# Substitutions in a minibinder against an AraC family regulator

The target was an AraC family transcriptional regulator from Prevotellaceae, possibly a single domain of the full protein. Its binding site lay across helices, where a run of acidic side chains bordered aromatic and aliphatic ones.

Target sequence: MGLDSEKIDKIESLLDKWCENGGYRDSTVNMPMLSAKLRIPRPELSCYFENYLKSSFRIWLSDIRFKEAQRMLLEECRYSNDTISTECGFSSHAHLYKIFKAKTGYTPGKWRDSVRKKR

Starting sequence of the 90-residue binder: MGWVMRQQFLNALARSPEEARAFLEREGRRRAEYRRRSPEARAEAEELYRRGDATAGIFFGYAQLEARLNGEDPRRAIEAEVERLRRLAA

Structure prediction before any mutation:
């Protein structure tokens, strides 16, 4: 199934609105739930992730959550790890720590310190 | 700029600046087709930008991403694009 530019733009817009409304914060969300929420047939949504984004929903969502966690860690107000986990949709502190270790080699706090020491 | 496009750009940039630039070129061509078809789409983009709506990135995220790749101020890039669209509408 090919995706034309109009369909790509529509799916992108729906995903952007879903993220803006905090959809990524639901730690239990999956492809069937996303498909139903956005009213996009599962084959089309799967095609969008696989063929247009060259990814999967799970990997894409992990990247979204990771970038949000990085943003919160660098805010001047100091958020607790509990708050960051909840606000970014991680199921637990362990989940947040695992993603940071996998992507950066650091815990969230250590990553923040390493970024702030760089120019 | 929207959540999806920003993440695509960041993923491309993590691989190389060249891939990030190629992404911007591909998306620029695709989105230009949309703009060419509809004066209403151009007007909508300006309205969304004025309101601070996150979906304005469909029309201006391209300028923001290119500015970041070049080390320039993204807000100035959006302002320049808004002015360009106003001239086209006149």
């Amino acid at each position: 199934m090919g995706l034309d530019s109009e369909k790509i733009d529509k799916i992108e817009s729906l995903l952007d609105k879903w993220c803006e409304n905090g959809g990524y914060r639901d730690s239990t969300v999956n492809m069937p739930m996303l498909s139903a929420k956005l009213r996009i047939p599962r084959p089309e949504l799967s095609c969008y992730f696989e063929n247009y984004l060259k990814s999967s929903f799970r990997i894409w969502l992990s990247d979204i959550r990771f970038k949000e966690a990085q943003r919160m860690l660098l805010e001047e107000c100091r958020y607790s790890n509990d708050t960051i986990s909840t606000e970014c949709g991680f199921s637990s502190h362990a989940h947040l720590y695992k993603i940071f270790k996998a992507k950066t080699g650091y815990t969230p706090g250590k990553w923040r310190d390493s970024v702030r020491k760089k120019r | 700029m929207g959540w999806v496009m920003r993440q695509q750009f960041l993923n491309a940039l993590a691989r190389s600046p060249e891939e990030a630039r190629a992404f911007l070129e591909r998306e620029g061509r695709r989105r230009a087709e949309y703009r060419r078809r509809s004066p209403e789409a151009r007007a909508e983009a300006e309205e969304l930008y004025r309101r601070g709506d996150a979906t304005a990135g469909i029309f201006f995220g391209y300028a923001q991403l290119e500015a970041r790749l070049n080390g320039e101020d993204p807000r100035r890039a959006i302002e320049a694009e808004v002015e360009r669209l106003r001239r086209l509408a006149a």

Nothing was measured in a laboratory: all structures and outcomes came from computation.

In the starting model, the binder's first helix placed Trp3 against target Cys19, Tyr24 and Ile64, and Val4 against target Glu12 and Leu15. From its second helix, Arg30 and Arg31 formed salt bridges with target Asp9 and Glu12, respectively. All substitutions were made in the binder, and each mutant was compared with the parent sequence, meaning the best design up to that point.

## Gly2 to Asn, Asn11 to Ala and Arg30 to Lys

This triple mutant was predicted to bind far worse and was discarded. It could not be placed reliably on the target. Gly2 and Asn11 had made only glancing contacts, whereas Arg30 had hydrogen-bonded to target Ser5 while pairing with Asp9. Lysine keeps the charge but lacks arginine's broad hydrogen-bonding group, a plausible cost that was not tested alone.

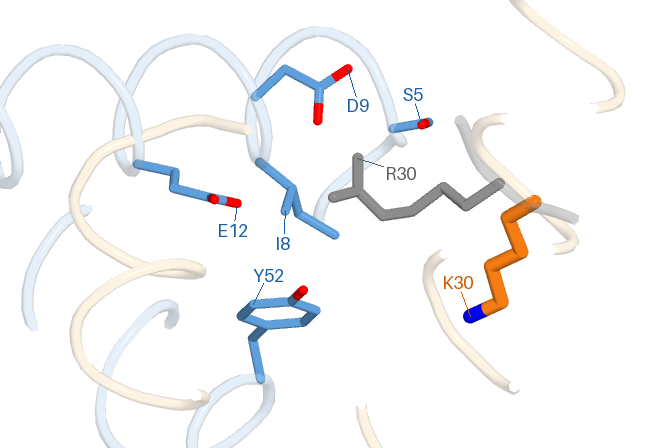
Arg30 to Lys, overlaid on the parent's pose near target Ser5 and Asp9, with the old side chain gray, the new one orange and target residues blue. Throughout, dashed lines are the polar contacts of just the one model drawn; a bond that most other predictions lack is treated as absent in the text.

## Leu10 to Ile, Glu27 to Lys and Arg30 to Gln

A much weaker binder was expected from these substitutions, so the parent sequence stood. Leu10 had rested against target Lys67, and Glu27 had hydrogen-bonded to target Tyr52. No dependable complex emerged to show their replacements, but neutral glutamine could not have preserved the salt bridge to target Asp9.

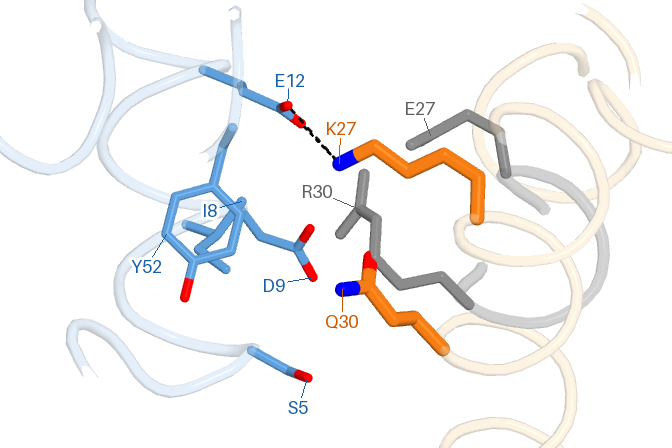
Arg30 to Gln and Glu27 to Lys, with target Ser5, Asp9, Glu12 and Tyr52.

## Gly2 to Ser, Val4 to Leu and Gln7 to Tyr

Predicted binding fell sharply with this combination, which was rejected. Its position on the target was uncertain. In the parent, Val4 fitted against target Glu12 and Leu15, and Gln7 against target Asp63 and Ile64. Both replacements were larger and may have crowded the first helix away from the surface.

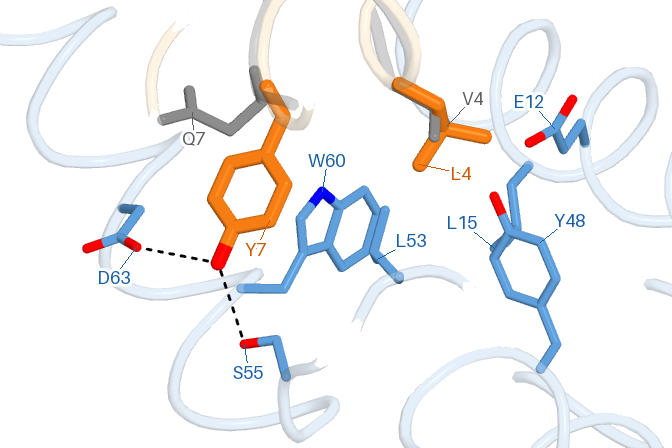
Val4 to Leu and Gln7 to Tyr, with target Glu12, Leu15, Trp60 and Asp63.

## Arg35 to Tyr, Arg36 to Leu and Ile58 to Thr

This mutant was predicted to bind better and became the parent sequence. Positions 35 and 36, in the second helix, had no persistent target contact before or after. In a loop, Ile58 had lain against target Ser13, while the smaller Thr58 only grazed target Asp16. Elsewhere, binder Thr55 left target Lys17, and Arg31 gained a salt bridge to target Asp9. Removing two charges from an arginine-rich helix may have helped it settle, but no single substitution could be credited.

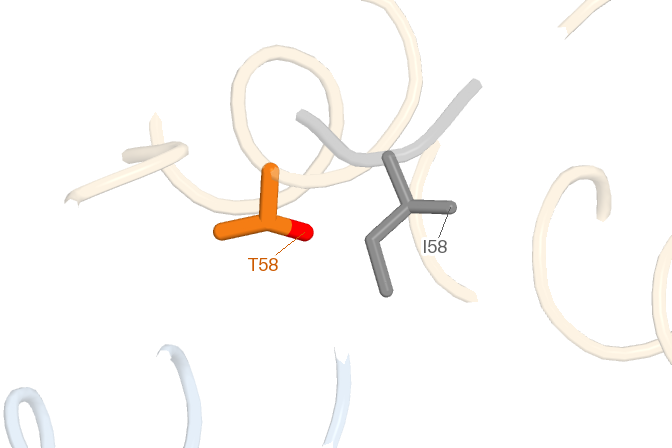
Ile58 to Thr, with the old binder overlaid on the new pose and no target residue close enough to draw.

## Met5 to Leu and Glu47 to Arg

Together these gave what was expected to be a stronger binder, and both were carried forward. Leu5, like methionine before it, merely brushed target Glu12, and position 47 in the third helix made no lasting contact. Binder Tyr34 gained contact with target Glu6, although Arg31 lost its bridge to target Asp9 and Glu27 drew near that same acid. These mixed changes did not explain the gain. Replacing an acid with a base may have suited the acidic site at longer range.

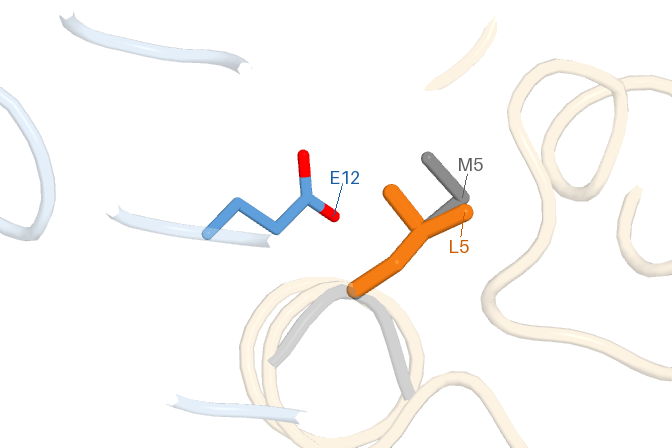
Met5 to Leu beside target Glu12.

## Tyr49 to Arg and Arg68 to Val

The pair was predicted to bind far worse than the new parent sequence and was dropped. Neither position, in the third and fourth helices respectively, engaged the target in either model. Binder Arg30 nevertheless lost its contact with target Ile8, which suggested an indirect effect through the binder's fold.

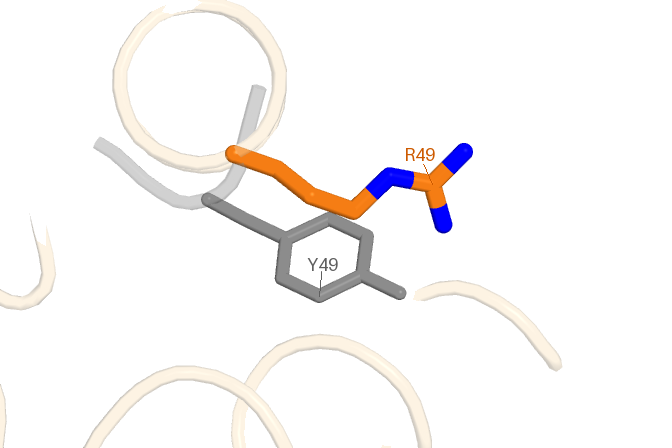
Tyr49 to Arg, with the old binder overlaid on the new pose and no target residue within drawing range.

## Arg15 to Gln, Tyr49 to Arg and Arg75 to Glu

This mutant was expected to be a far weaker binder and was not kept. All three helical positions lacked stable target contacts, before and after. Binder Tyr34 lost contact with target Asp9, while Glu27 settled against target Tyr52. The net loss of positive charge may have been unfavorable near an acidic site, but the contacts offered no clear cause.

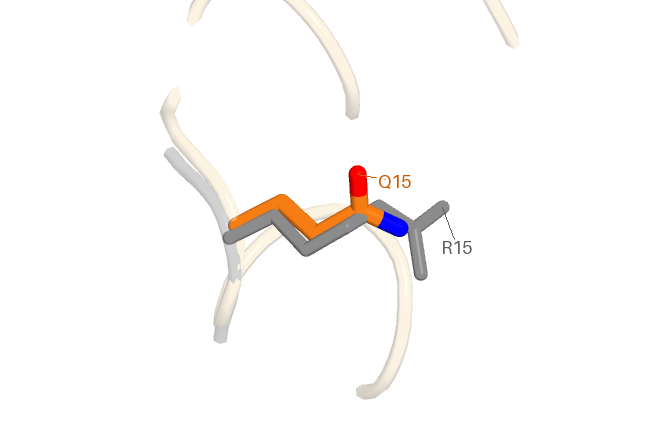
Arg15 to Gln, with no target residue near enough to show.

## Arg15 to Gln, Tyr34 to Arg and Asp53 to Glu

Weaker binding was predicted for this set, leaving the parent sequence unchanged. Tyr34, in the second helix, had lain against target Ser5, Glu6 and Asp9. Arginine kept those contacts and added a salt bridge to Asp9, while positions 15 and 53 stayed off the interface. An extra charge pair was therefore no guarantee of improvement, perhaps because exposed salt bridges compete with water.

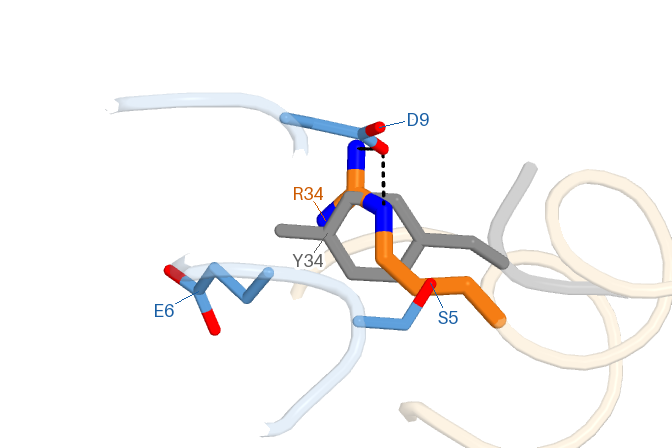
Tyr34 to Arg against target Ser5, Glu6 and Asp9.

## Arg15 to Gln and Arg68 to Val

The double mutant was predicted to bind worse and was set aside. Neither position held a target contact, and binder Arg31 even regained its bridge to target Asp9, so the interface did not account for the decline. Losing two positive charges, or placing β-branched valine in a helix, might have contributed.

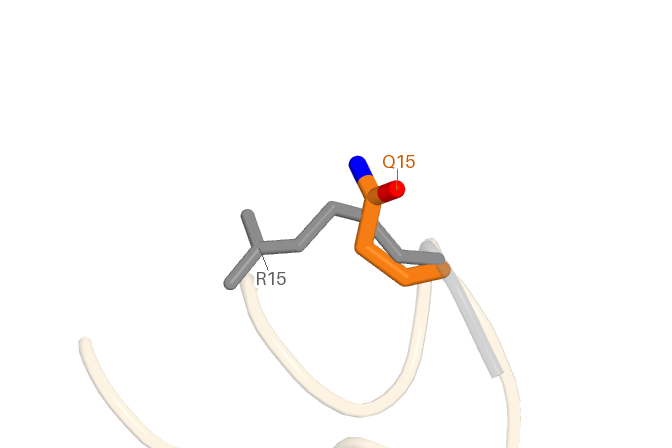
Arg15 to Gln, too far from the target for any of its residues to appear.

## Leu10 to Phe and Arg31 to Leu

These substitutions brought a large drop in predicted binding and were rejected. No trustworthy arrangement of the complex was found. Leucine at position 31 could not reproduce arginine's salt bridge to target Glu12, and phenylalanine may have fitted poorly where Leu10 had met target Lys67.

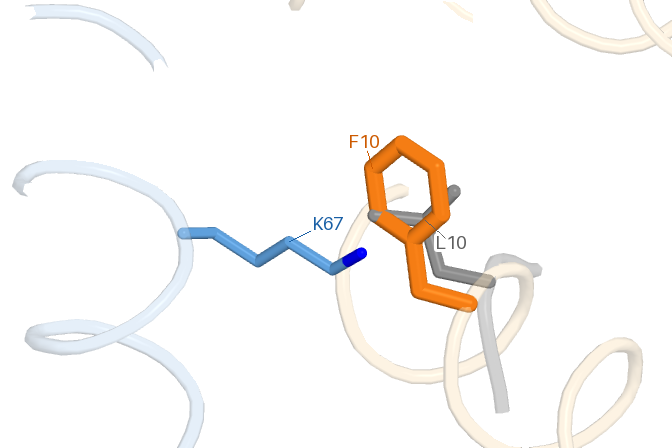
Leu10 to Phe beside target Lys67.

## Arg15 to Gln, Tyr49 to Arg and Ala77 to Val

The result was expected to be a weaker binder, and the parent sequence was retained. None of these positions contacted the target steadily, but binder Tyr34 again lost target Asp9. The decline was milder than when Arg75 to Glu accompanied the same first two substitutions, suggesting that Val77 was the less costly change to the fifth helix.

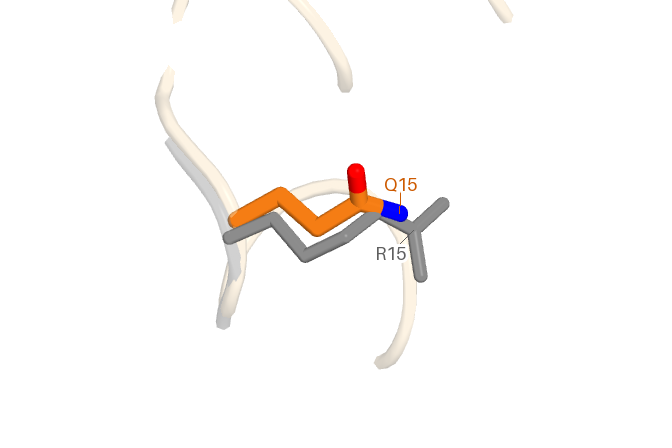
Arg15 to Gln in this mutant, with no target residue close enough to include.

## Leu5 to Ala and Gln7 to Met

With both changes in its first helix, this mutant was predicted to bind much worse and was discarded. Ala5 still skimmed target Glu12. Met7 reached target Ile64 and Lys67 as well as Asp63, which glutamine had already touched, but binder Arg30 lost target Ile8. Broader packing by one helix may have come at the other's expense.

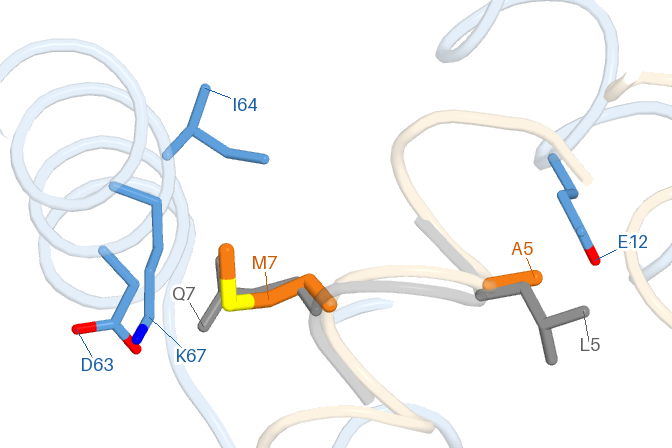
Gln7 to Met and Leu5 to Ala, with target Glu12, Asp63, Ile64 and Lys67.

## Met1 to Asn and Arg31 to Glu

Far weaker binding was expected of this pair, and neither substitution was kept. The binder had no well-defined placement. Met1 had only grazed target Asp16 and Glu20, so the likelier cause was the charge reversal at position 31, which put an acid where arginine had paired with target Glu12.

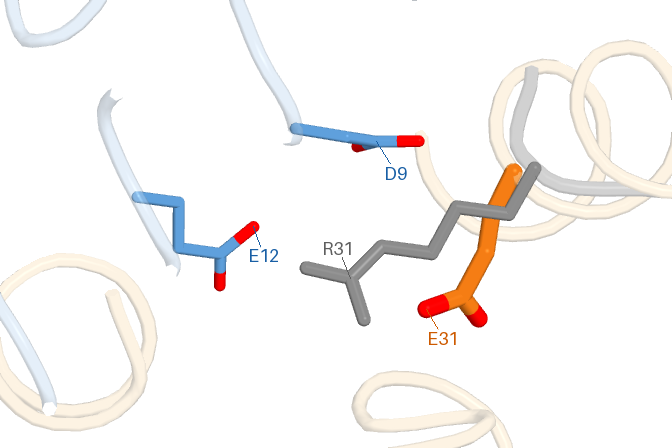
Arg31 to Glu, overlaid on the parent's pose near target Asp9 and Glu12.

## Val4 to Leu, Gln8 to Asn and Arg31 to Met

This mutant was predicted to bind far worse and did not replace the parent sequence. The binder shifted on the target. Leu4 reached target Trp60, and Asn8 hydrogen-bonded to target Tyr48 and Trp60, whereas Gln8 had rested on target Tyr52 and Leu53. However, Met31 lacked the bridge to target Glu12, and binder Trp3 lost its hydrogen bonds to target Asp16 and Glu20. The new contacts apparently could not repay those losses.

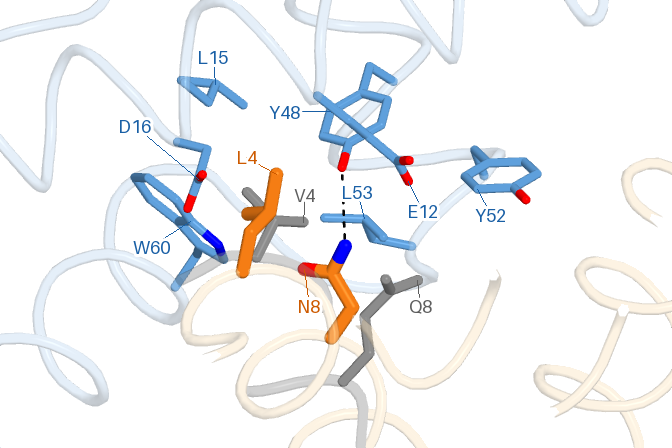
Val4 to Leu and Gln8 to Asn, with target Leu15, Tyr48, Tyr52, Leu53 and Trp60.

## Glu27 to Ile and Tyr34 to Ile

The two isoleucines were expected to make a much weaker binder and were rejected. Ile34 touched the same target residues as tyrosine. Ile27 removed a negative charge near target Asp9 and Glu12, but also the hydrogen bond to target Tyr52. Binder Gln8 lost that tyrosine too, and Arg30 lost its hydrogen bond to target Ser5. These interactions may have mattered more than relief from repulsion.

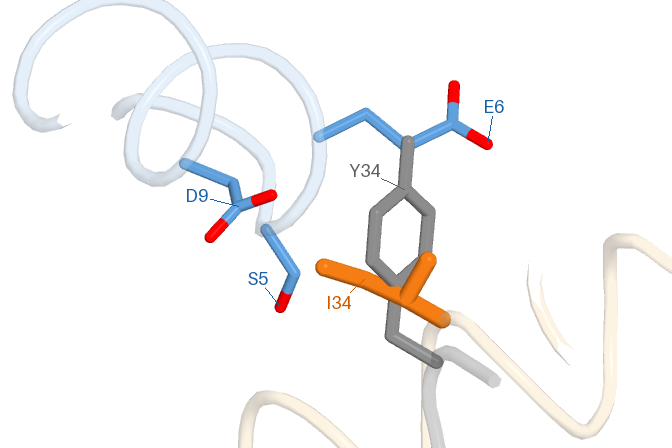
Tyr34 to Ile against target Ser5, Glu6 and Asp9.

## Arg30 to Phe, Arg31 to Tyr and Tyr34 to Phe

Predicted binding was far poorer for this aromatic set, so the parent sequence remained. The complex could not be modelled with confidence. Uncharged rings could not replace the salt bridges to target Asp9 and Glu12, probably leaving the second helix ill matched to the acidic surface.

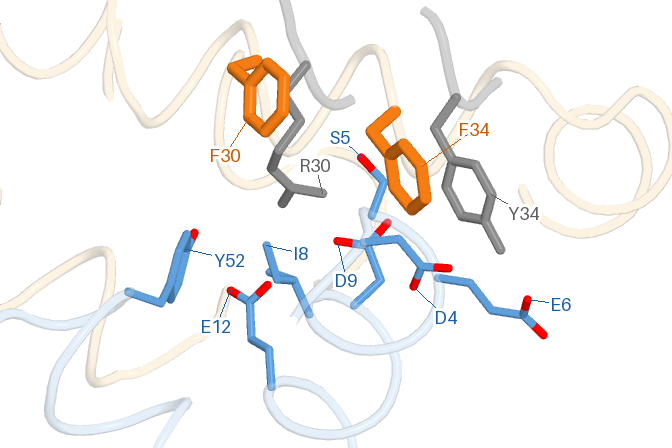
Arg30 to Phe and Tyr34 to Phe, overlaid on the parent's pose near target Ser5, Glu6, Ile8 and Asp9.

## The final design and what the target favored

The best design combined Met5 to Leu, Arg35 to Tyr, Arg36 to Leu, Glu47 to Arg and Ile58 to Thr. It was predicted to bind far better than the starting design, with a confidently modelled interface, although all five substitutions lay at or beyond the edge of the contact surface.

Final sequence: MGWVLRQQFLNALARSPEEARAFLEREGRRRAEYYLRSPEARAEAERLYRRGDATAGTFFGYAQLEARLNGEDPRRAIEAEVERLRRLAA

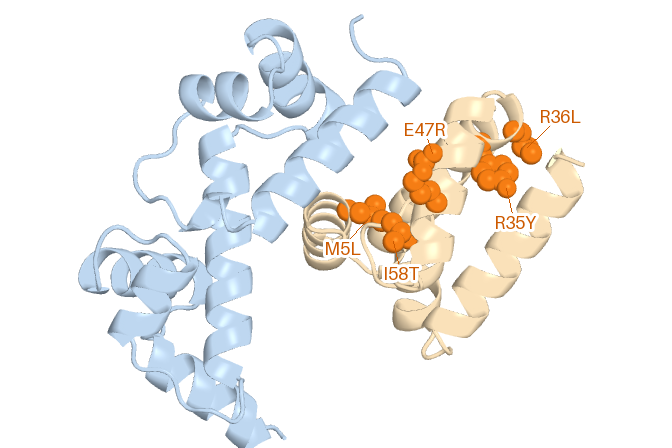
The final complex, with the target pale blue, the binder pale orange and side chains that differ from the start as orange spheres.

On the binder's first helix, the predictions favored retaining a large aromatic side chain beside a compact aliphatic one. Trp3, which was never substituted, lay against target Cys19, Tyr24, Ile64 and Glu68 and hydrogen-bonded to Asp16 and Glu20, while Val4 fitted against target Leu15. Polar Gln7 and Gln8 met target Asp63 and Tyr52, respectively, and aliphatic Leu10 met target Lys67.

On the second helix, they favored arginines at positions 30 and 31 facing target Asp9 and Glu12, a hydrogen-bonding partner for target Tyr52 at position 27, and tyrosine at position 34. Because substitutions always came in groups, these preferences remained inferences. The changes to avoid were added bulk at position 4, the loss of positive charge at positions 15 and 68 despite their distance from the interface, and above all replacement of Arg30 or Arg31, which always accompanied a large fall in predicted binding.